An antibody Fv against ribosomal protein uL5 from Neorickettsia

The surface this antibody covers is made of helices and neighbouring loops, with oily side chains lying among acidic and basic ones. It belongs to uL5, a protein of the large ribosomal subunit in Neorickettsia. Every structure and every effect on binding described here is computed, and none is measured.

The target sequence is: MLESEYHKSALARVMKEVGVDSPVKAPRFEKVCLSVGLGGASSDSKLLASAVEDLSLIAGQKAVVTVAKKSISSFKLRKGFPVGCRVTLRKRRMFDFINRLLYMALPDQKDFKGFTMRNFDGHGNMAFGLTEHIVFPEVDFDKTYRIIGMNVVVVTTASTDQLARILLSCYGFPFRD

The starting heavy and light variable domains are: VH: QVQLQESGPGLVAPSQSLSITCTVSGFSLTNYIVNWVRQPPGKGLEWLGMIFRRGRTVYNSALKSRLSISKDNSKSQVFLKMNSLHTDDTARYYCARATFSGGMYWGQGTTVTVSS VL: DIVLTQSPASLSASVGETVTITCRASGNISSFLAWYQQKQGKSPQLLVYYASRLADGVPSRFSGSGSGTQYSLKINSLQPDDFGSYYCQHYYTPILTFGGGTKLEIK

Predicted starting complex, target first:
Amino acid sequence: MLESEYHKSALARVMKEVGVDSPVKAPRFEKVCLSVGLGGASSDSKLLASAVEDLSLIAGQKAVVTVAKKSISSFKLRKGFPVGCRVTLRKRRMFDFINRLLYMALPDQKDFKGFTMRNFDGHGNMAFGLTEHIVFPEVDFDKTYRIIGMNVVVVTTASTDQLARILLSCYGFPFRD
Amino acid sequence: QVQLQESGPGLVAPSQSLSITCTVSGFSLTNYIVNWVRQPPGKGLEWLGMIFRRGRTVYNSALKSRLSISKDNSKSQVFLKMNSLHTDDTARYYCARATFSGGMYWGQGTTVTVSS
Amino acid sequence: DIVLTQSPASLSASVGETVTITCRASGNISSFLAWYQQKQGKSPQLLVYYASRLADGVPSRFSGSGSGTQYSLKINSLQPDDFGSYYCQHYYTPILTFGGGTKLEIK
Repeated sequence: MLESEYHKSALARVMKEVGVDSPVKAPRFEKVCLSVGLGGASSDSKLLASAVEDLSLIAGQKAVVTVAKKSISSFKLRKGFPVGCRVTLRKRRMFDFINRLLYMALPDQKDFKGFTMRNFDGHGNMAFGLTEHIVFPEVDFDKTYRIIGMNVVVVTTASTDQLARILLSCYGFPFRD
Repeated sequence: QVQLQESGPGLVAPSQSLSITCTVSGFSLTNYIVNWVRQPPGKGLEWLGMIFRRGRTVYNSALKSRLSISKDNSKSQVFLKMNSLHTDDTARYYCARATFSGGMYWGQGTTVTVSS
Repeated sequence: DIVLTQSPASLSASVGETVTITCRASGNISSFLAWYQQKQGKSPQLLVYYASRLADGVPSRFSGSGSGTQYSLKINSLQPDDFGSYYCQHYYTPILTFGGGTKLEIK
């Protein structure tokens, strides 16, 4: 899959800022993982169906139901019982989501002032939560069953958080630190 | 019932400013993005700009030096202002609530004629 | 800004015919494309969003398709009420643009 000219330009900026002469040597985005955890509320089949639909609209790709990894016998929940949904985005769909996150969703995020190094995991990956999925205009407030939160994990090939921050900054991620 | 209604001046002289008010009902401006679109007589649709739920604005690149969009959530009103009018700004002006996943509700539009 | 080029600019067709209108984007818009119908003297109405998903209440004789930079709207078995103008619009970037429009006239 060919990357757009915008992403090629951003990659050139990354190479310059990191100080490498080849794209293979530069840190890159690997994938973006989107998830919604509903826990016991996923027993409401309408909520689960709505969450799957809304996450699929945001991602541009069908989300999959996530299931419990162990039984919860006090509520007659079994291993394999649905507890939320997730989707993993790579390549073109990943970059499409990143654009919509940066330019459509984050400007509408309440009290968002930028990312900090605390969002990184120590291994070059960044994670954060969105309290309301309706920050994405693909989600219609009148059609969604409930406003839900979601988690976003940006996985990179960067070996350190500092390299990952350079990568993300070159692609337009806002940092305040 | 979702409704949007534009109210504007009808006739405006060149070089003056245009102000149009979009009054909405049936939904909250804190939950939806509102767009402004115009259509010159016999011509196609031209997007002017939008205002996000929390007040951020984005404008048509060619017009942005002359455009200002604002809103008052408590009055359920969105405002379009355009400065330095030309006769080419003669058009029907629409506001529209847009989510591209579920529908766009357009106002009826208001015609603005720019003429001396 | 992404420019949308619609073709044809006008089209004459009879009731019962099938027509296709195309929309080409100057850059990738990744299926973030909507189609609107505007009948004479009326406001536009959404037909299709996300390139291929029908808006509520739109008859199944309408269909959208495409990806990347090439998109189309197909209208099967034209009805008298289908005549009017059709516009594509992308929403891939915060700056939105419309296609130039296609006028569909009764033959």

Numbering runs sequentially along each chain, without an antibody numbering scheme. Antibody residues are marked heavy or light, and all others belong to the target. At the outset, heavy CDR-H2 lies over the target's Y103 to D108, while CDR-H1 and CDR-H3 meet the loop from E138 to D142. Light CDR-L1 and CDR-L3 follow the helix from D96 to M104. Each variant is built on the running best and compared with it.

What is the expected affinity change for the heavy G102P variant? An increase. In CDR-H3, the glycine only grazes the target's K143, whereas the proline ring rests against it. Lysine has a long hydrocarbon stem that suits a nonpolar neighbour, and proline also restricts the backbone, so the benefit may come from added contact, a steadier loop, or both. This variant becomes the running best.

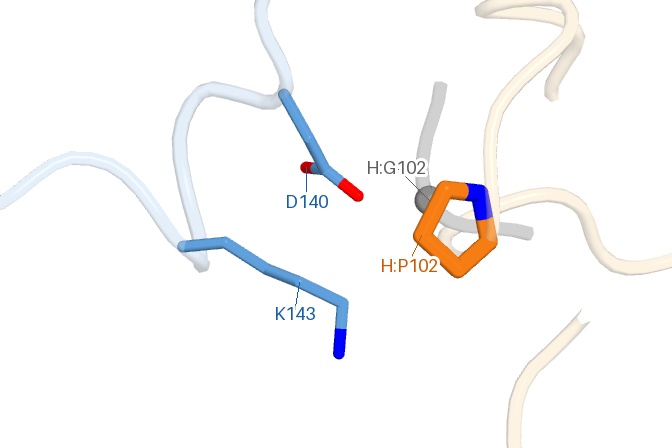
Heavy G102P is shown near D140 and K143, with the old side chain in gray, the new one in orange and target residues in blue. Throughout, dashed lines are the polar contacts of just the one model drawn; a bond that most other predictions lack is treated as absent in the text.

Are heavy Y32S, heavy G103S and light L96F, taken together, harmful or helpful to the complex? Helpful, the prediction says. In CDR-L3, light L96 has no lasting hold on the target, but the larger phenylalanine reaches M104, whose flexible, sulfur-containing side chain suits an aromatic ring. Light Y92 also gains contact with R100. Meanwhile, serine at heavy 32 in CDR-H1 gives up the tyrosine's hydrogen bonds to D140 and D142 and its contact with F141, and heavy S103 in CDR-H3 finds no steady partner. The new ring is a plausible source of the gain, though this variant cannot separate the swaps. All three are carried forward.

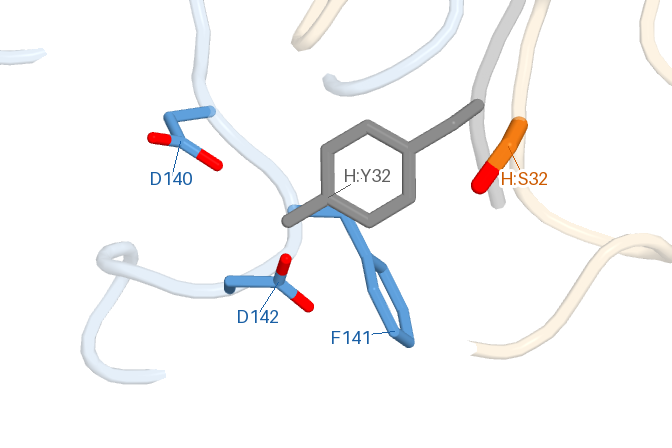
Heavy Y32S is shown with the target's D140, F141 and D142.

Is the variant with heavy F52R, light D56E and light T93L a stronger binder? No, it is predicted to be far weaker. Heavy F52 in CDR-H2 lies against M104, P107 and D108. Arginine adds a hydrogen bond to the M104 backbone but leaves P107, and next door heavy R53 loses its salt bridge to D108. In CDR-L3, leucine at light 93 abandons the threonine's contacts with N99 and Y103, while light E56 in CDR-L2 preserves the salt bridge to K143. A charge on a largely nonpolar patch and a poorer fit along the helix could both contribute. None of these swaps is kept.

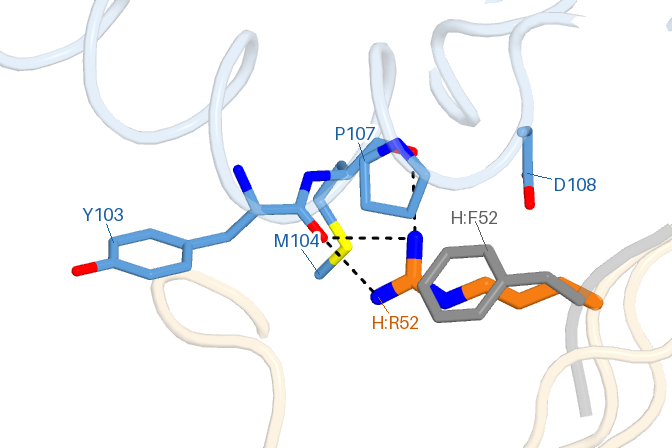
Heavy F52R is shown with the target's Y103, M104, P107 and D108.

What affinity change is expected from heavy S32Y with heavy R54S? A rise. Tyrosine returns to heavy 32 and recovers its contacts with D140, F141 and D142. In CDR-H2, heavy R54 forms a salt bridge with E132 but also sits near the like charge of K110. Serine gives up both, stays against D108 and hydrogen bonds to the P107 backbone, while heavy R56 gains bonds to the backbone of L106, P107 and F112. A small polar residue may let the loop settle more comfortably, although the restored tyrosine could matter as much. The pair joins the running best.

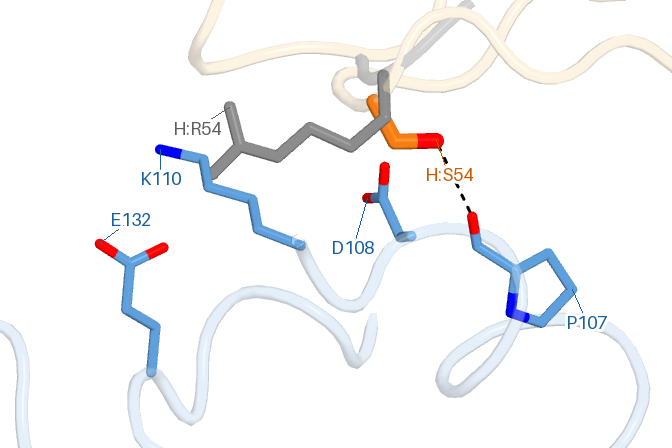
Heavy R54S is shown with the target's P107, D108, K110 and E132.

Does light S31N harm or help the complex? Neither; it is computed to be roughly neutral. This CDR-L1 position makes no sustained contact with the target as serine or as asparagine, so exchanging one small polar group for another probably has little to act on. The serine stays.

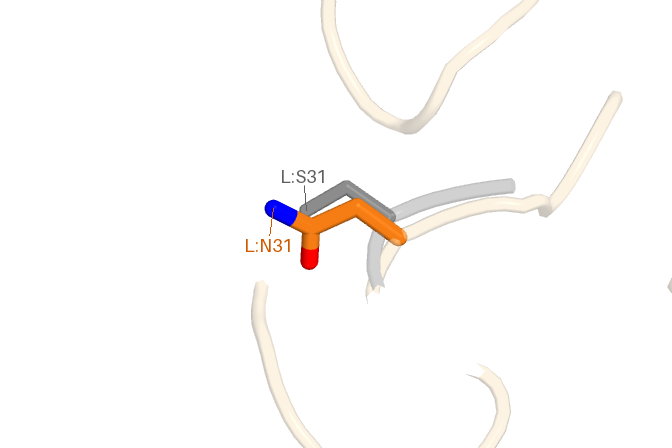
Light S31N is shown with no target residue close enough to be drawn.

Does the heavy S54G variant bind more strongly? No, it is modelled as a weaker binder. Glycine keeps the main-chain hydrogen bond to D108, which needs no side chain, but loses the serine's bond to the P107 backbone and its snug contact with D108. Heavy R56 also lets go of L106. This suggests that serine offers more than small size: its hydroxyl seems useful, and glycine may loosen the loop as well. Heavy S54 is retained.

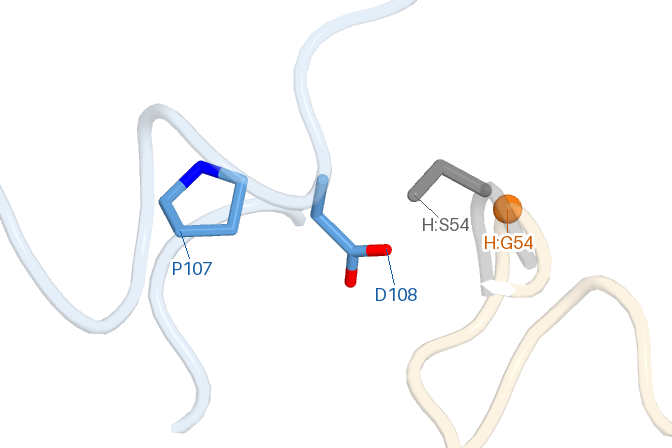
Heavy S54G is shown with the target's P107 and D108.

What is the expected change in affinity when heavy Y32H and heavy R56N come together? An increase. Histidine keeps a ring against F141 but drops the tyrosine's hydrogen bonds to D140 and D142. In CDR-H2, heavy R56 bonds to the backbone of L106, P107, Q109 and F112, whereas asparagine holds only P107. Elsewhere, heavy P102 settles against K143. With so much lost, the contacts do not explain the gain. A shorter side chain may cost less to immobilize and strip of water, but that is conjecture, and neither swap can be credited alone. Both enter the running best.

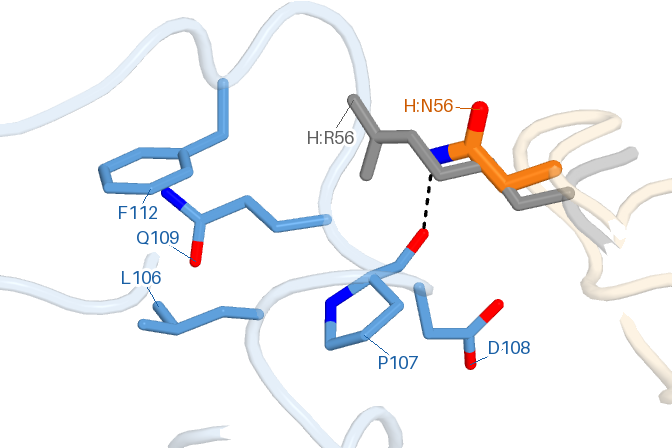
Heavy R56N is shown with the target's L106, P107, D108, Q109 and F112.

Is light G27D harmful or helpful to the complex with the target? Neither, by prediction. In CDR-L1, the glycine brushes M1 and L2 at the target's amino terminus, and the aspartate merely brushes S4 instead. The added charge finds no firm partner, which may be why it matters so little. The running best is unchanged.

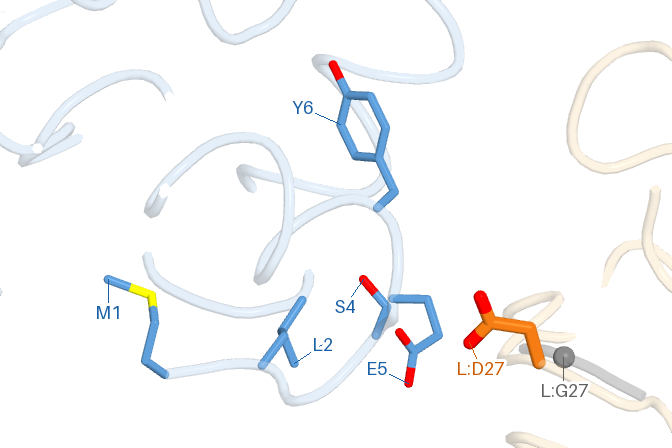
Light G27D is shown with the target's M1, L2, S4, E5 and Y6.

Is the variant carrying light N28Y and light F96I a stronger binder? No, its predicted binding is much weaker. In CDR-L1, tyrosine turns the asparagine's glancing contact with R92 into a closer one. Isoleucine at light 96, however, fails to reach M104. Heavy M50 also loses M104, and light Y92 loses its hold on the target's D96. Heavy F100 gains contact with M104 and P137, apparently without making up the difference. Removing the ring is a likely cause, but the new tyrosine may share the blame. Both swaps are dropped.

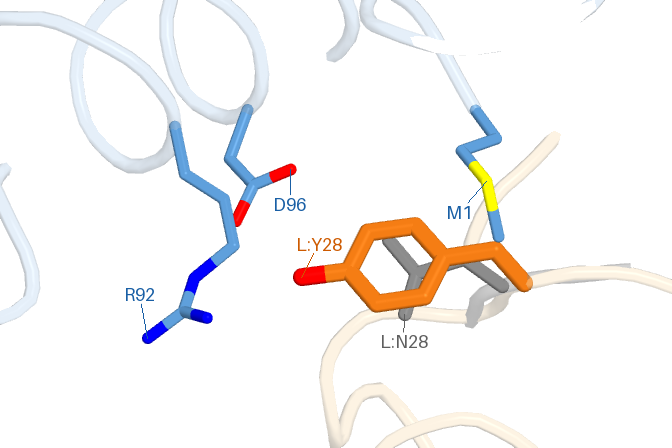
Light N28Y is shown with the target's M1, R92 and D96.

What does light P94V do to the expected affinity? It lowers it sharply. This CDR-L3 proline sits against both Y103 and M104, and valine keeps only Y103. The losses spread, as light F32 leaves E138, light Y92 eases away from D96, and heavy S101 loses its hydrogen bond to D140. Valine is nonpolar and similar in size, so the proline's particular shape and constrained backbone are probably what count. The proline stays.

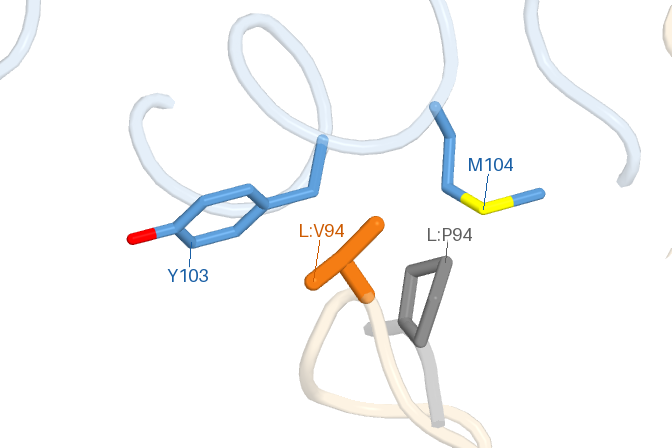
Light P94V is shown with the target's Y103 and M104.

Are light Y91E, Y92Q and T93M together harmful or helpful? Very harmful, in the model. Light Y92 hydrogen bonds to D96 and N99 and lies along those residues and R100, while glutamine only skims D96 and N99. The main-chain bonds from light 91 and 92 to R100 disappear, and the new glutamate forms no salt bridge to that arginine. Methionine at light 93 keeps Y103 but not N99, and light P94 slips off M104. The tyrosines probably supply broad surfaces that seat CDR-L3 on the helix, though each swap's share is unknown. The variant is set aside.

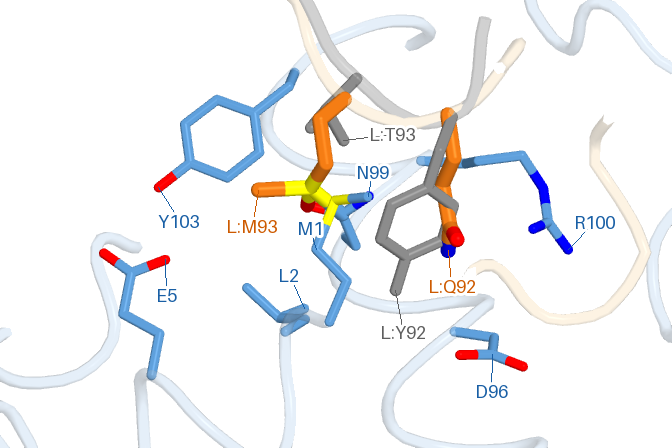
Light Y92Q and T93M are shown with target residues including D96, N99, R100 and Y103.

Is the light N28T variant a stronger binder? No, it is expected to bind about as well. Asparagine makes only faint contact with M1, L2, R92 and D96, and threonine does much the same without D96. This rim position appears to contribute little with either small polar residue. Light N28 remains.

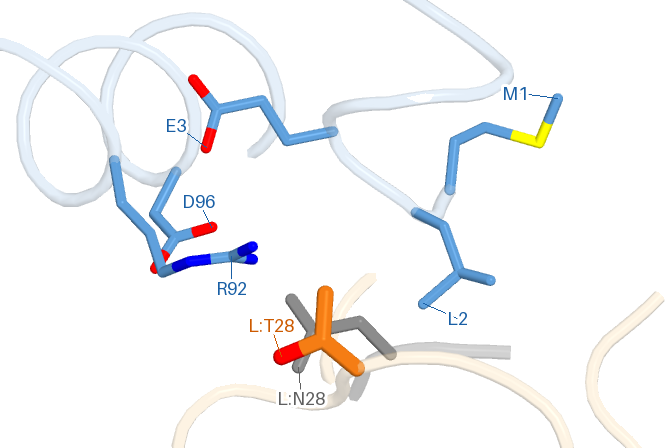
Light N28T is shown with the target's M1, L2, E3, R92 and D96.

What is the expected affinity change for the light F96V variant? A large decrease. Valine falls short of M104, and heavy M50 again loses that residue too. The hydrogen bonds from light Y91 to R100 and from heavy S101 to D140 also go, and a new contact between light R53 and L57 does not appear to compensate. Here the position changes alone, so the phenylalanine's value is clearer. Leucine, isoleucine and valine all fail to engage M104, suggesting that the site needs the ring's reach as well as its oiliness. Light F96 is kept.

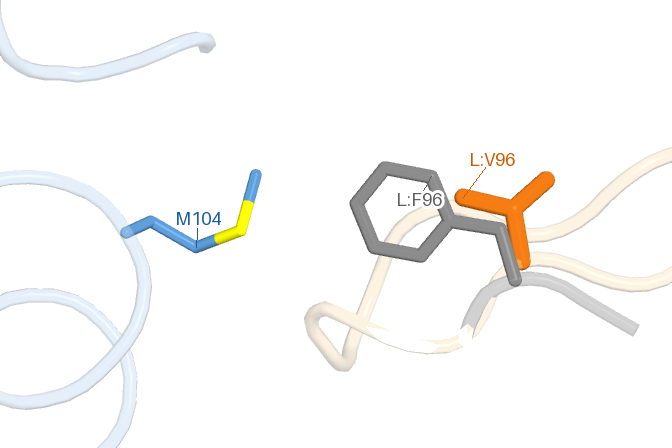
Light F96V is shown with the target's M104.

Is heavy S103G harmful or helpful to the complex? Neither; the predicted effect is about nil. In the running best this serine now hydrogen bonds to D140, and glycine leaves only a faint touch. The bond seems worth little, perhaps because water can satisfy both partners equally well. That also hints that heavy G103S was a minor part of the earlier three-swap gain. The serine stays in place.

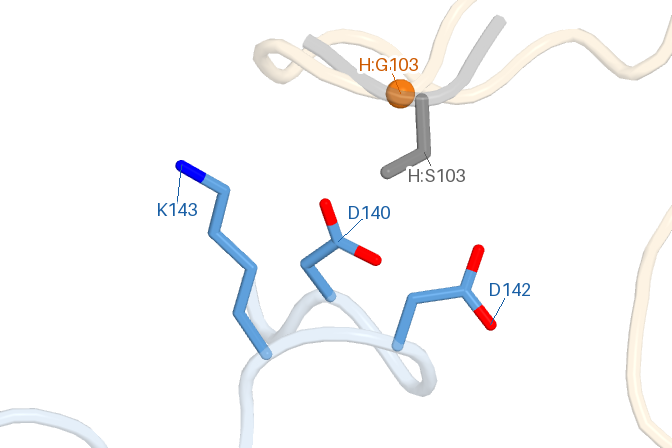
Heavy S103G is shown with the target's D140, D142 and K143.

Does the variant with heavy N31Y, R53K and T99L bind more strongly? No, its modelled binding is about the same. In CDR-H1, tyrosine keeps the asparagine's contact with F141 and adds I147. Lysine at heavy 53 preserves the salt bridge to D108 and the contact with I134, but trades the bridge to E132 for a hydrogen bond to the I134 backbone. In CDR-H3, leucine loses the threonine's slight touch on P137. The effects may each be small or may cancel, and the swaps are not adopted.

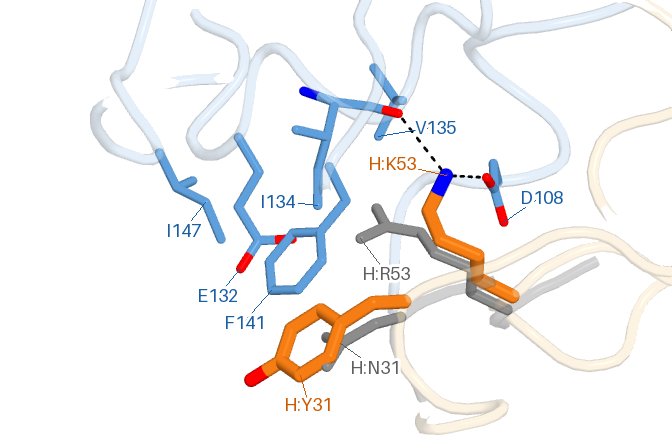
Heavy R53K and N31Y are shown with the target's D108, E132, I134, V135, F141 and I147.

The best design overall is therefore the one reached with heavy Y32H and R56N. It also carries heavy R54S, G102P and G103S and light L96F. It is predicted to bind far better than the start, and its interface is modelled with confidence.

Its sequences are: VH: QVQLQESGPGLVAPSQSLSITCTVSGFSLTNHIVNWVRQPPGKGLEWLGMIFRSGNTVYNSALKSRLSISKDNSKSQVFLKMNSLHTDDTARYYCARATFSPSMYWGQGTTVTVSS VL: DIVLTQSPASLSASVGETVTITCRASGNISSFLAWYQQKQGKSPQLLVYYASRLADGVPSRFSGSGSGTQYSLKINSLQPDDFGSYYCQHYYTPIFTFGGGTKLEIK

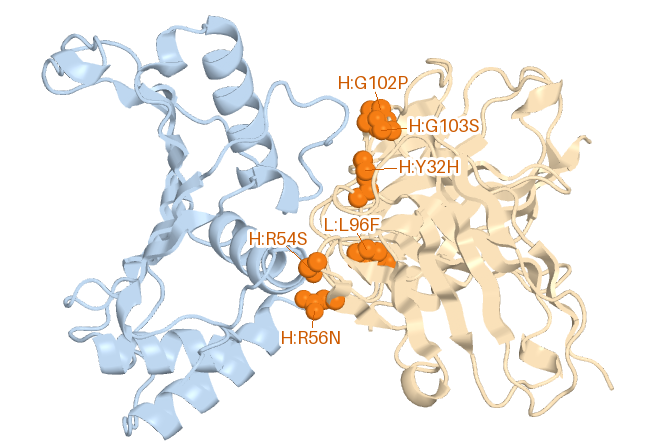
The whole final complex is shown with the target in pale blue, the antibody in pale orange and the side chains that differ from the start as orange spheres.

What does this target want from a binder? The predictions favor a close nonpolar fit around its Y103 and M104, with an aromatic ring at light 96 and proline at light 94, accompanied by heavy M50 and F52. Along the target's D96, N99 and R100, they favor keeping light Y91, Y92 and T93, although these were changed only in groups. Near P107 and D108, they favor serine at heavy 54 and accommodate asparagine at heavy 56, with a positive side chain at heavy 53 pairing with D108. On the loop from D140 to K143, proline at heavy 102 is favored, histidine at heavy 32 keeps a ring against F141, and heavy R97 and light D56 supply opposite charges for D142 and K143.

The predictions argue against aliphatic replacements for light F96, valine at light 94 and glycine at heavy 54, and less directly against arginine at heavy 52 or removing the CDR-L3 tyrosines. The single swaps at light 27, 28 and 31 and heavy 103 make little computed difference. Overall, the models favor fit around the target's M104 more consistently than they favor extra hydrogen bonds.